Designing a minibinder against the methyltransferase TrmO

Let's begin with an arginine. It sits in a loop of our target, the tRNA (N6-threonylcarbamoyladenosine(37)-N6)-methyltransferase TrmO from the Terrabacteria group, and our 69-residue starting minibinder surrounds it with aspartates.

Here is the target: MNSYPSCDSSGFSQLEPIAYARTGFTQKFGIPRQSGRVNSLRARIEFTARFRSSQALRGLEGFSHLWLIWQFSEVVHSDRFVPLVRPPRLSGNVRMGVFATRSPFRPNRLGLSSVKLEEVVNGDLVVSGIDLLDGTPIYDIKPYIREDVHKDAKFGFTAKEKPTYEVVFPPAVQAALPADFLQTLADVLAEDPRPAYHRDPERVYGFTFSGFEVKFRVDGVVRVLQVREEKERNNRNIT

And here is the starting binder: GYEAYKSALTALFKEYDSKLLELYVKKDYVVVIYQDKDGDQVNEPFDEDYRDLPSVIRLMRQLIEFDNQ

Predicted complex (target, then binder):
Amino acid sequence: MNSYPSCDSSGFSQLEPIAYARTGFTQKFGIPRQSGRVNSLRARIEFTARFRSSQALRGLEGFSHLWLIWQFSEVVHSDRFVPLVRPPRLSGNVRMGVFATRSPFRPNRLGLSSVKLEEVVNGDLVVSGIDLLDGTPIYDIKPYIREDVHKDAKFGFTAKEKPTYEVVFPPAVQAALPADFLQTLADVLAEDPRPAYHRDPERVYGFTFSGFEVKFRVDGVVRVLQVREEKERNNRNIT
Amino acid sequence: GYEAYKSALTALFKEYDSKLLELYVKKDYVVVIYQDKDGDQVNEPFDEDYRDLPSVIRLMRQLIEFDNQ
């Protein structure tokens, strides 16, 4: 590692966002827990005016995958270092050192995602396999390179694969919405977006996805109950 | 709001020889940072479906008792 942190008279530098993510997730519920889990999820990486540069993107087209370095900007900041968290992958009961997890509740609240570069559009990037809230600040972008592949890696407690769920849509929903939207929504729901504590087959969950309000329950399969355009329900309140 | 969470959590942690360190009560989540009886400091978030005070207290108690087994 050849970079060194810069310090000012306060001892630390602040990071400046270079871009912001534009995604279909306006709330945390429903976001895949890791990048690359739902490869049909697309997002736009919108550079700020200062960092929008075709020169800075020269050569990027030769890479299929990128690293995004970003911030959990919606998570509270604490100056206290708190070493232990309970990752959802362990049913929320087992303590783990924060650096052995990807918990948002960590120093500097930095996130790390690998995504597929789909195209460059008007100086912005279109990527897939995202796990980001809409408006997430991006601090840096790096290409995914051959040396990032570790064929014999061990994955610790994350080695267990989570099962995915079958997703069932009512016929009226299937008829009313584009097949590719429904496939992306199904892929999101198949990852089981429920909090780790939830195991109630009768409970109805709701979240917003790409401008639609989605309601579902889980009873061995994910049963979608309703998908309604958010604008139609909100228009009465705006006027 | 905040004062009710703080009061209830302070009482809960005192029952278990533990200490509330920081508390954040937000619209869509609650974060409890505490020190347990052994000196370990833990960050415990409660999402919007479990952020109501009765749920936070019930779940926090369950976690402490699990840790003490």
């Amino acid at each position: 590692m050849n970079s060194y942190p810069s310090c000012d008279s306060s001892g630390f530098s602040q990071l400046e966002p270079i871009a912001y993510a534009r995604t279909g997730f306006t709330q945390k519920f429903g976001i895949p827990r890791q990048s690359g889990r739902v490869n049909s999820l697309r997002a736009r990486i919108e550079f700020t005016a200062r960092f929008r540069s075709s020169q800075a993107l020269r050569g990027l087209e030769g890479f299929s995958h990128l690293w995004l370095i970003w911030q959990f900007s919606e998570v509270v900041h604490s100056d206290r270092f708190v070493p232990l968290v309970r990752p959802p992958r362990l049913s929320g009961n087992v303590r783990m050192g924060v650096f052995a997890t990807r918990s948002p509740f960590r120093p500097n609240r930095l996130g790390l995602s690998s995504v597929k570069l789909e195209e460059v559009v008007n100086g912005d990037l279109v990527v897939s396999g995202i796990d980001l809230l809409d408006g997430t600040p991006i601090y840096d972008i790096k290409p995914y390179i051959r040396e990032d592949v570790h064929k014999d890696a061990k994955f610790g407690f994350t080695a267990k694969e989570k099962p995915t769920y079958e997703v069932v849509f009512p016929p009226a929903v299937q008829a009313a919405l584009p097949a590719d939207f429904l496939q992306t929504l199904a892929d999101v729901l198949a990852e089981d977006p429920r909090p780790a504590y939830h195991r109630d087959p009768e409970r109805v969950y709701g979240f917003t996805f790409s401008g639609f309000e989605v309601k579902f329950r889980v009873d061995g399969v994910v049963r979608v109950l309703q998908v309604r355009e958010e604008k139609e329900r909100n228009n009465r309140n705006i006027t | 709001g905040y004062e009710a969470y703080k009061s209830a959590l302070t009482a809960l942690f005192k029952e278990y020889d533990s200490k509330l360190l920081e508390l954040y009560v937000k619209k869509d989540y609650v974060v409890v940072i505490y020190q347990d009886k052994d000196g370990d400091q833990v960050n415990e978030p409660f999402d919007e479906d479990y952020r109501d005070l009765p749920s936070v207290i019930r779940l926090m108690r369950q976690l402490i008792e699990f840790d003490n087994q």

Every structure and every change in binding that follows is computed, with nothing measured at the bench.

That arginine is the target's R95, and its partners are binder D36, D40 and D67. Nearby, the binder's third strand pairs with the backbone of target L84, while a binder loop reaches toward target P195 through R203. Each step modifies the best design so far, which we call the baseline.

1. We start with L21Q and L63Q. Binder L21, on the first strand, rests against target R80, and L63, on the second helix, against target R86. Introducing these substitutions lowers the binder's predicted affinity, so we keep the starting design. The variant has no reliable modelled pose, leaving no new contacts to inspect. Leucine can cover the hydrocarbon stem of an arginine, and polar glutamine may do that less well, but we cannot tell which position is responsible.

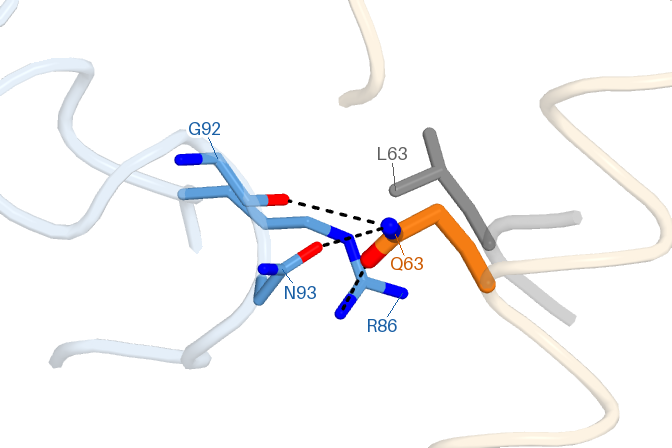
Here is L63Q near target R86, G92 and N93, with the old side chain gray, the new one orange and the target's residues blue. These views use one predicted model apiece and draw its polar contacts as dashes; the text goes by what most predictions agree on, which may be fewer bonds.

2. Next, L21A and L63E replace the same leucines, which lie against target R80 and R86. Modelled with the target, this variant is seemingly a much weaker binder, and the baseline stands. Again its placement is uncertain. A glutamate beside an arginine sounds attractive, but any attraction may be outweighed by the cost of burying a charge, or by the packing lost with alanine.

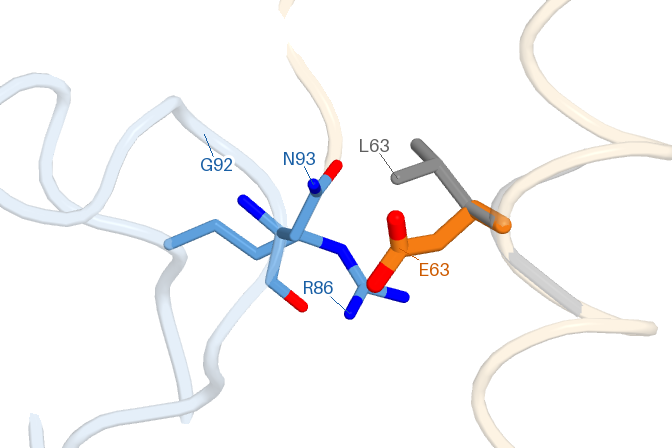
L63E is shown near target R86, G92 and N93, with the variant laid onto the earlier design's pose.

3. Now take Y34W with L63F. Binder Y34, on the second strand, hydrogen-bonds to target R86 and R95, while L63 leans on R86. In summary, the prediction is a large improvement, and both substitutions enter the baseline. W34 only grazes R86, whereas F63 keeps the packing against it. In the binder's loop, D49 takes over from D47 against target P195. A broad aromatic face may suit the arginine, but the contacts do not explain so large a gain, and neither substitution can claim it alone.

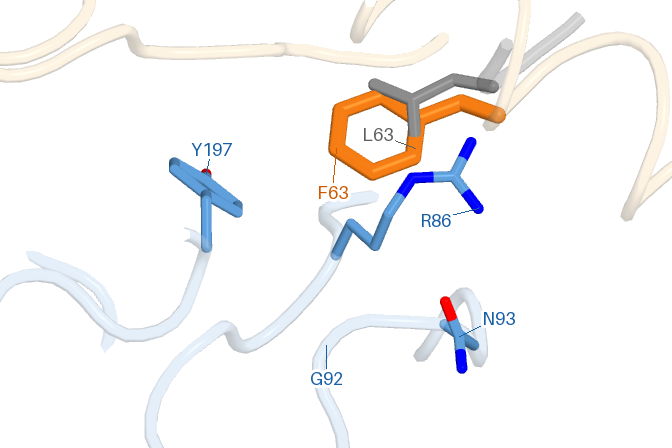
L63F appears among target R86, G92, N93 and Y197.

4. This step combines Q41M and D67Y. Binder Q41, on the third strand, pairs backbone to backbone with target L84, and D67, on the second helix, forms salt bridges with target R86 and R95. The variant's predicted affinity decreases sharply, so we set it aside. M41 preserves the backbone bond and adds contact with target P83. Y67 still lies against R95, but the salt bridges are gone, and losing that charge pairing is the likelier cause.

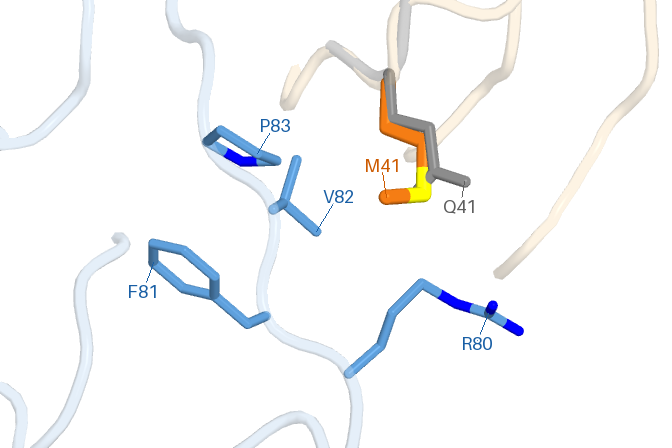
Q41M is drawn with target R80, F81, V82 and P83.

5. Consider Y29W with D67L. Binder Y29, on the second strand, touches target V76 and hydrogen-bonds to the backbone of E74 and V76, while binder D67 bridges target R86 and R95. Bearing these substitutions, the binder is expected to bind far less strongly, and neither is kept. No dependable pose emerges, so we reason from chemistry. Tryptophan lacks tyrosine's hydroxyl, leucine lacks aspartate's charge, and either loss could matter.

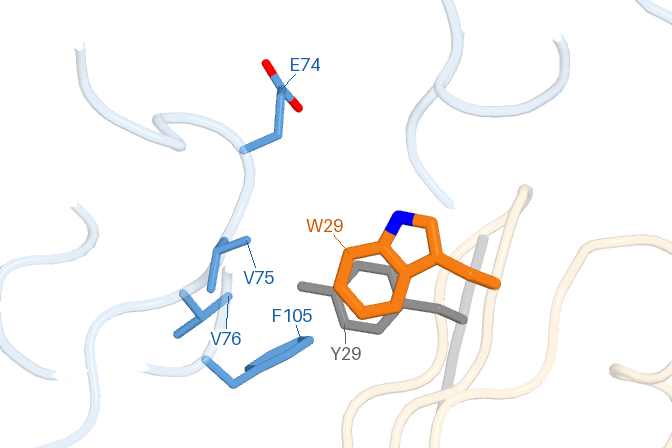
Y29W is seen beside target E74, V75, V76 and F105.

6. We turn to N43F and Y50L. Binder N43, on the third strand, contacts target V82 and F105 and pairs with the L84 backbone. Y50, in the binder's loop, lies along target P195, Y197 and H198 and hydrogen-bonds to H198. Introducing the pair leaves predicted affinity about where it was, and the baseline is unchanged. F43 retains the asparagine's contacts, while L50 keeps only the packing with Y197 and H198. Binder Y29 also stops packing against target V76, and binder V31 against target F105. Gains and losses may be cancelling.

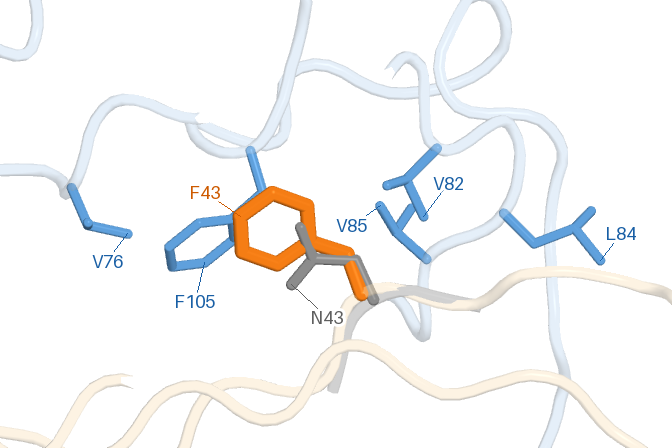
N43F is shown with target V76, V82, L84, V85 and F105.

7. D49Q and Y50N both fall in that loop. Binder D49 touches target P195 and forms a salt bridge with R203, and binder Y50 meets target P195, Y197 and H198. The modelled variant is seemingly no different as a binder, so we stay with the baseline. Q49 hydrogen-bonds to R203 and touches target F29 and P195, while N50 hydrogen-bonds to H198 and the backbone of target A196. New polar contacts plausibly make up for the lost charge and ring.

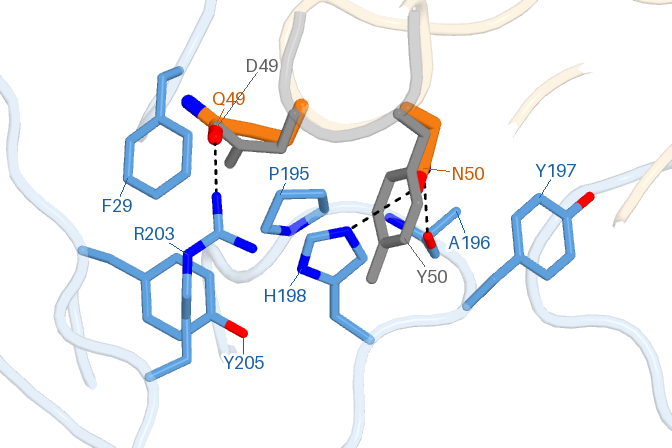
D49Q and Y50N appear with target F29, P195, A196, Y197, H198, R203 and Y205.

8. Here is a single substitution, F63T, at the binder phenylalanine that rests on target R86. The computed verdict is a large setback, and F63 stays. Threonine still reaches R86, but packing is lost between binder N43 and target V82, and between binder D67 and target R95. A small side chain bearing a hydroxyl may support this region poorly, which would fit the polar replacements in steps 1 and 2.

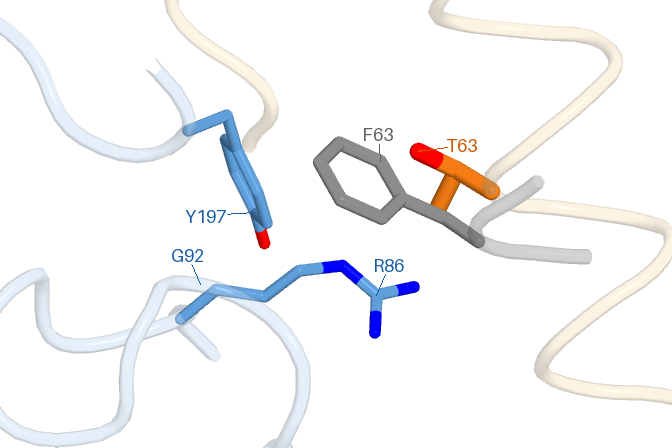
F63T is drawn beside target R86, G92 and Y197.

9. Now we pair D49I with D67Q. Both binder aspartates form salt bridges, D49 with target R203 and D67 with target R86 and R95. The variant's computed affinity falls steeply, and we discard it. I49 nestles against target P195, R203 and Y205, and Q67 touches and hydrogen-bonds to R95, but neither can pair charges. Since position 49 gave up its charge in step 7 with little net effect, suspicion falls mainly on D67Q, although it is not tested alone.

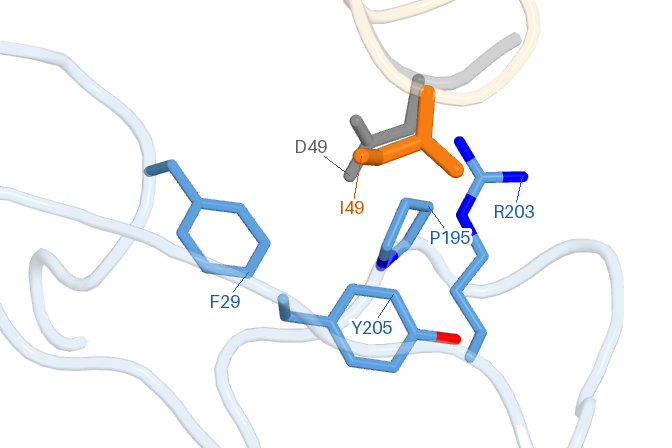
D49I is seen with target F29, P195, R203 and Y205.

10. On the second strand we try Y29F and D36R. Binder Y29 hydrogen-bonds to the target backbone at E74 and V76, and binder D36 forms a salt bridge with target R95. With these substitutions, the binder is predicted to bind less strongly, so the baseline holds. The new phenylalanine makes no lasting contact with the target, and R36 lies against R95, positive beside positive. Both the missing hydroxyl and the repulsion could contribute.

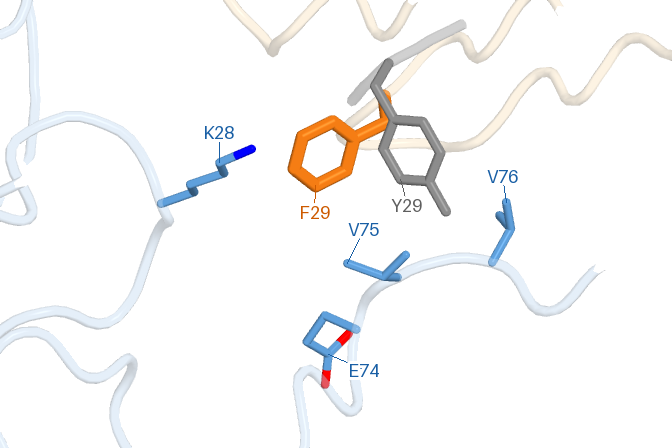
Y29F is shown near target K28, E74, V75 and V76.

11. P45H changes a proline on the binder's third strand that sits against target F105. Introducing it raises the predicted affinity, and H45 joins the baseline. Histidine meets the same F105, so the contacts alone offer no explanation. Perhaps its flat ring suits the phenylalanine better, or perhaps the strand is more regular without a proline.

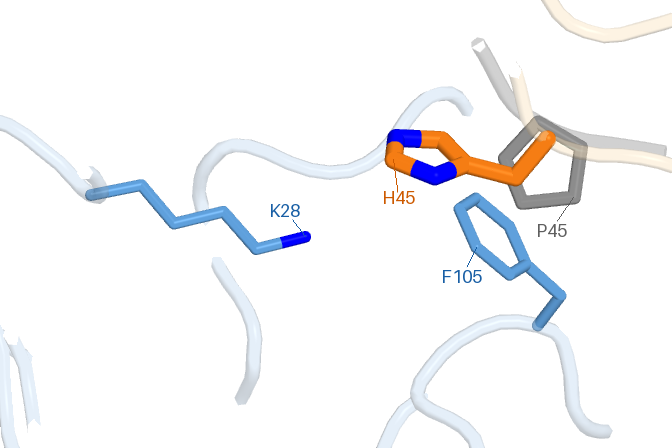
P45H appears with target K28 and F105.

12. Next come Q41L and F63V. Binder Q41 pairs with the backbone of target L84, and binder F63 covers target R86. In the modelled complex, this variant seems about as strong a binder as the baseline, which we retain. L41 keeps the backbone bond and adds contact with target P83, and V63 still touches R86. Valine is nearly threonine's shape, so the contrast with step 8 suggests that nonpolar character matters more here than a ring. However, L41 could be masking a loss, and the baseline now includes H45.

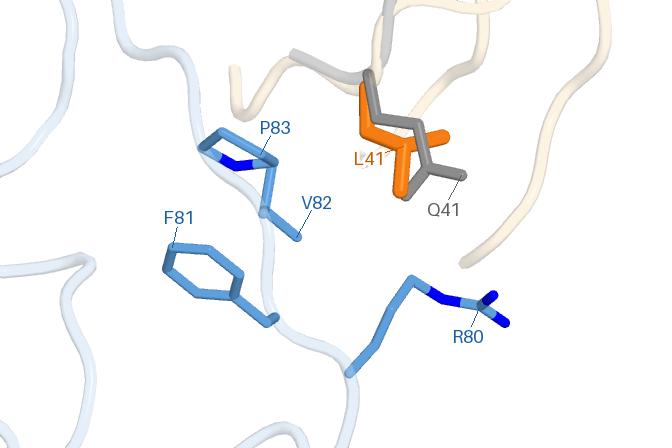
Q41L is drawn alongside target R80, F81, V82 and P83.

13. V42L alters a valine on the binder's third strand that fits against target L84 and R95. The prediction comes to a setback, and V42 remains. Leucine touches the same partners, so the reason is not evident from the contacts. Valine's compact, beta-branched shape favors strands, and the longer leucine may also crowd this spot.

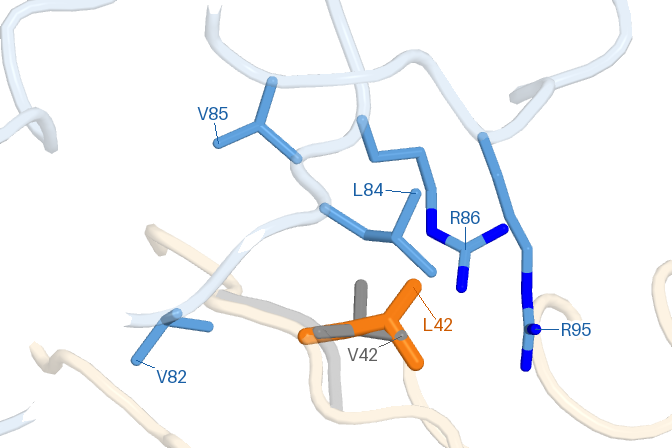
V42L is shown among target V82, L84, V85, R86 and R95.

14. We revisit two positions with N43L and Y50V. Binder N43 meets target V82, F105 and the L84 backbone. Binder Y50 lies along target P195, Y197 and H198, hydrogen-bonding to the H198 backbone. The variant's predicted affinity increases, and we carry both substitutions forward. L43 preserves the asparagine's contacts, while V50 touches only Y197. Leucine plausibly suits the greasy surface of V82 and F105 without the bulk of the phenylalanine in step 6, but we cannot separate its effect from that of V50.

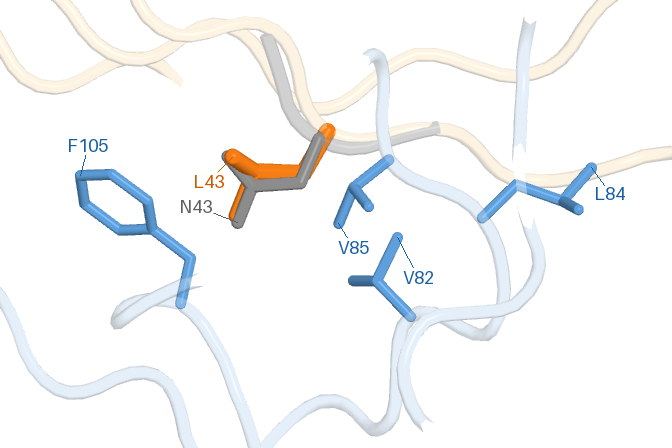
N43L is seen with target V82, L84, V85 and F105.

15. Take Y24G with D47S. Binder Y24, on the first strand, rests on target V76, while D47, in the binder's loop, only brushes target P195 and A196. Carrying these substitutions, the binder is expected to bind much less strongly, and the baseline stays. The variant cannot be placed with confidence. Glycine is the likelier culprit, since it removes the ring that covers V76 and tends to destabilize strands.

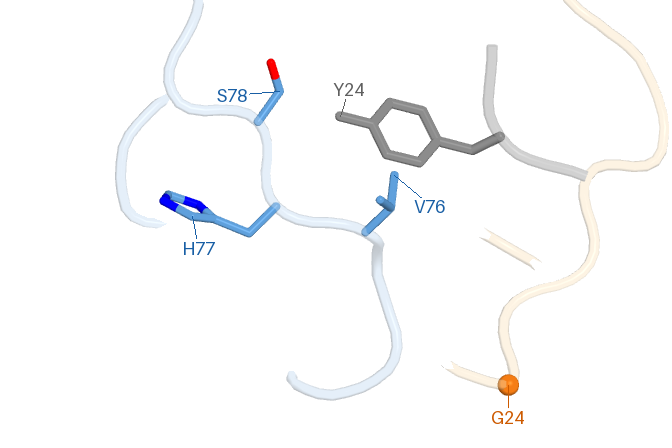
Y24G is shown near target V76, H77 and S78, with the variant superimposed on the earlier design's pose.

16. Now consider L43P and D49K. Binder L43 contacts target V82 and F105 and pairs with the L84 backbone. Binder D49 touches target P195 and H198 and forms a salt bridge with R203. Introducing the pair greatly lowers predicted affinity, and we keep neither. P43 touches target V82, V85 and F105, but its backbone bond to L84 is gone. Binder Q41 and V42 lose their hold on L84 too, and binder Y29 loses its hydrogen bond to target V76. K49 leaves R203 for target F29 and the G206 backbone, and binder E48 gains a hydrogen bond to target Q27. Proline has no amide hydrogen to donate, so it probably unzips the strand pairing, though the charge reversal may add to the damage.

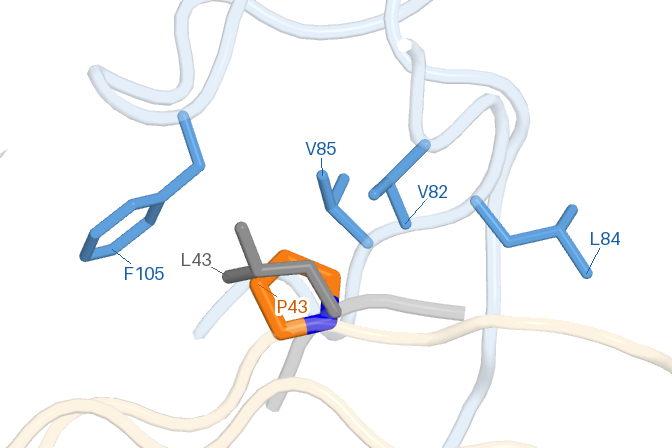
L43P appears beside target V82, L84, V85 and F105.

The best design overall is the one from step 14, carrying Y34W, N43L, P45H, Y50V and L63F. Its interface is modelled with confidence, and it is predicted to bind far better than the starting design.

Here is its sequence: GYEAYKSALTALFKEYDSKLLELYVKKDYVVVIWQDKDGDQVLEHFDEDVRDLPSVIRLMRQFIEFDNQ

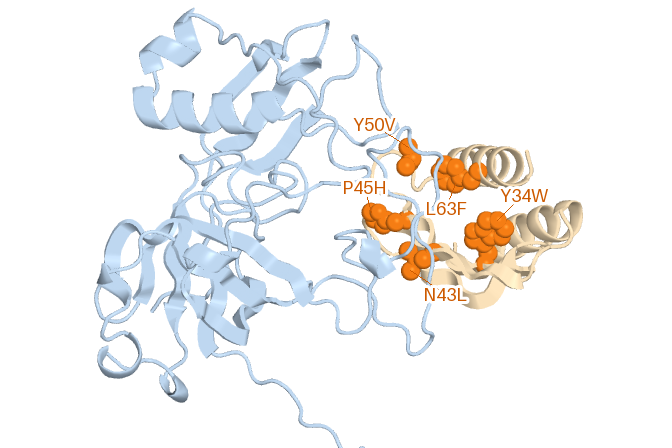
In the whole final complex, the target is pale blue and the binder pale orange, with the side chains that differ from the start as orange spheres.

So what does this target want, bearing in mind that most substitutions came in pairs? Around target R86 and R95, the predictions favor negative charge, supplied by binder D36, D40, E44 and D67. Every variant that replaces D67 fares far worse, although each carries a second change. Beside those acids, they favor a nonpolar residue at binder position 63, where the final phenylalanine touches target R86 and Y197.

Along the third strand, the predictions favor intact backbone pairing of binder positions 41 and 43 with target L84. They prefer valine to leucine at 42 and histidine to proline at 45, and the best design places leucine at 43 against target V82 and F105. Around target V76, they favor keeping binder Y24 and Y29, the latter with its hydroxyl. Binder loop positions 49 and 50 appear more forgiving.

What the predictions would have us avoid is a polar residue at binder position 63, a neutral one at 67, positive charge facing the target's arginines, and glycine or proline in the strands that meet the target.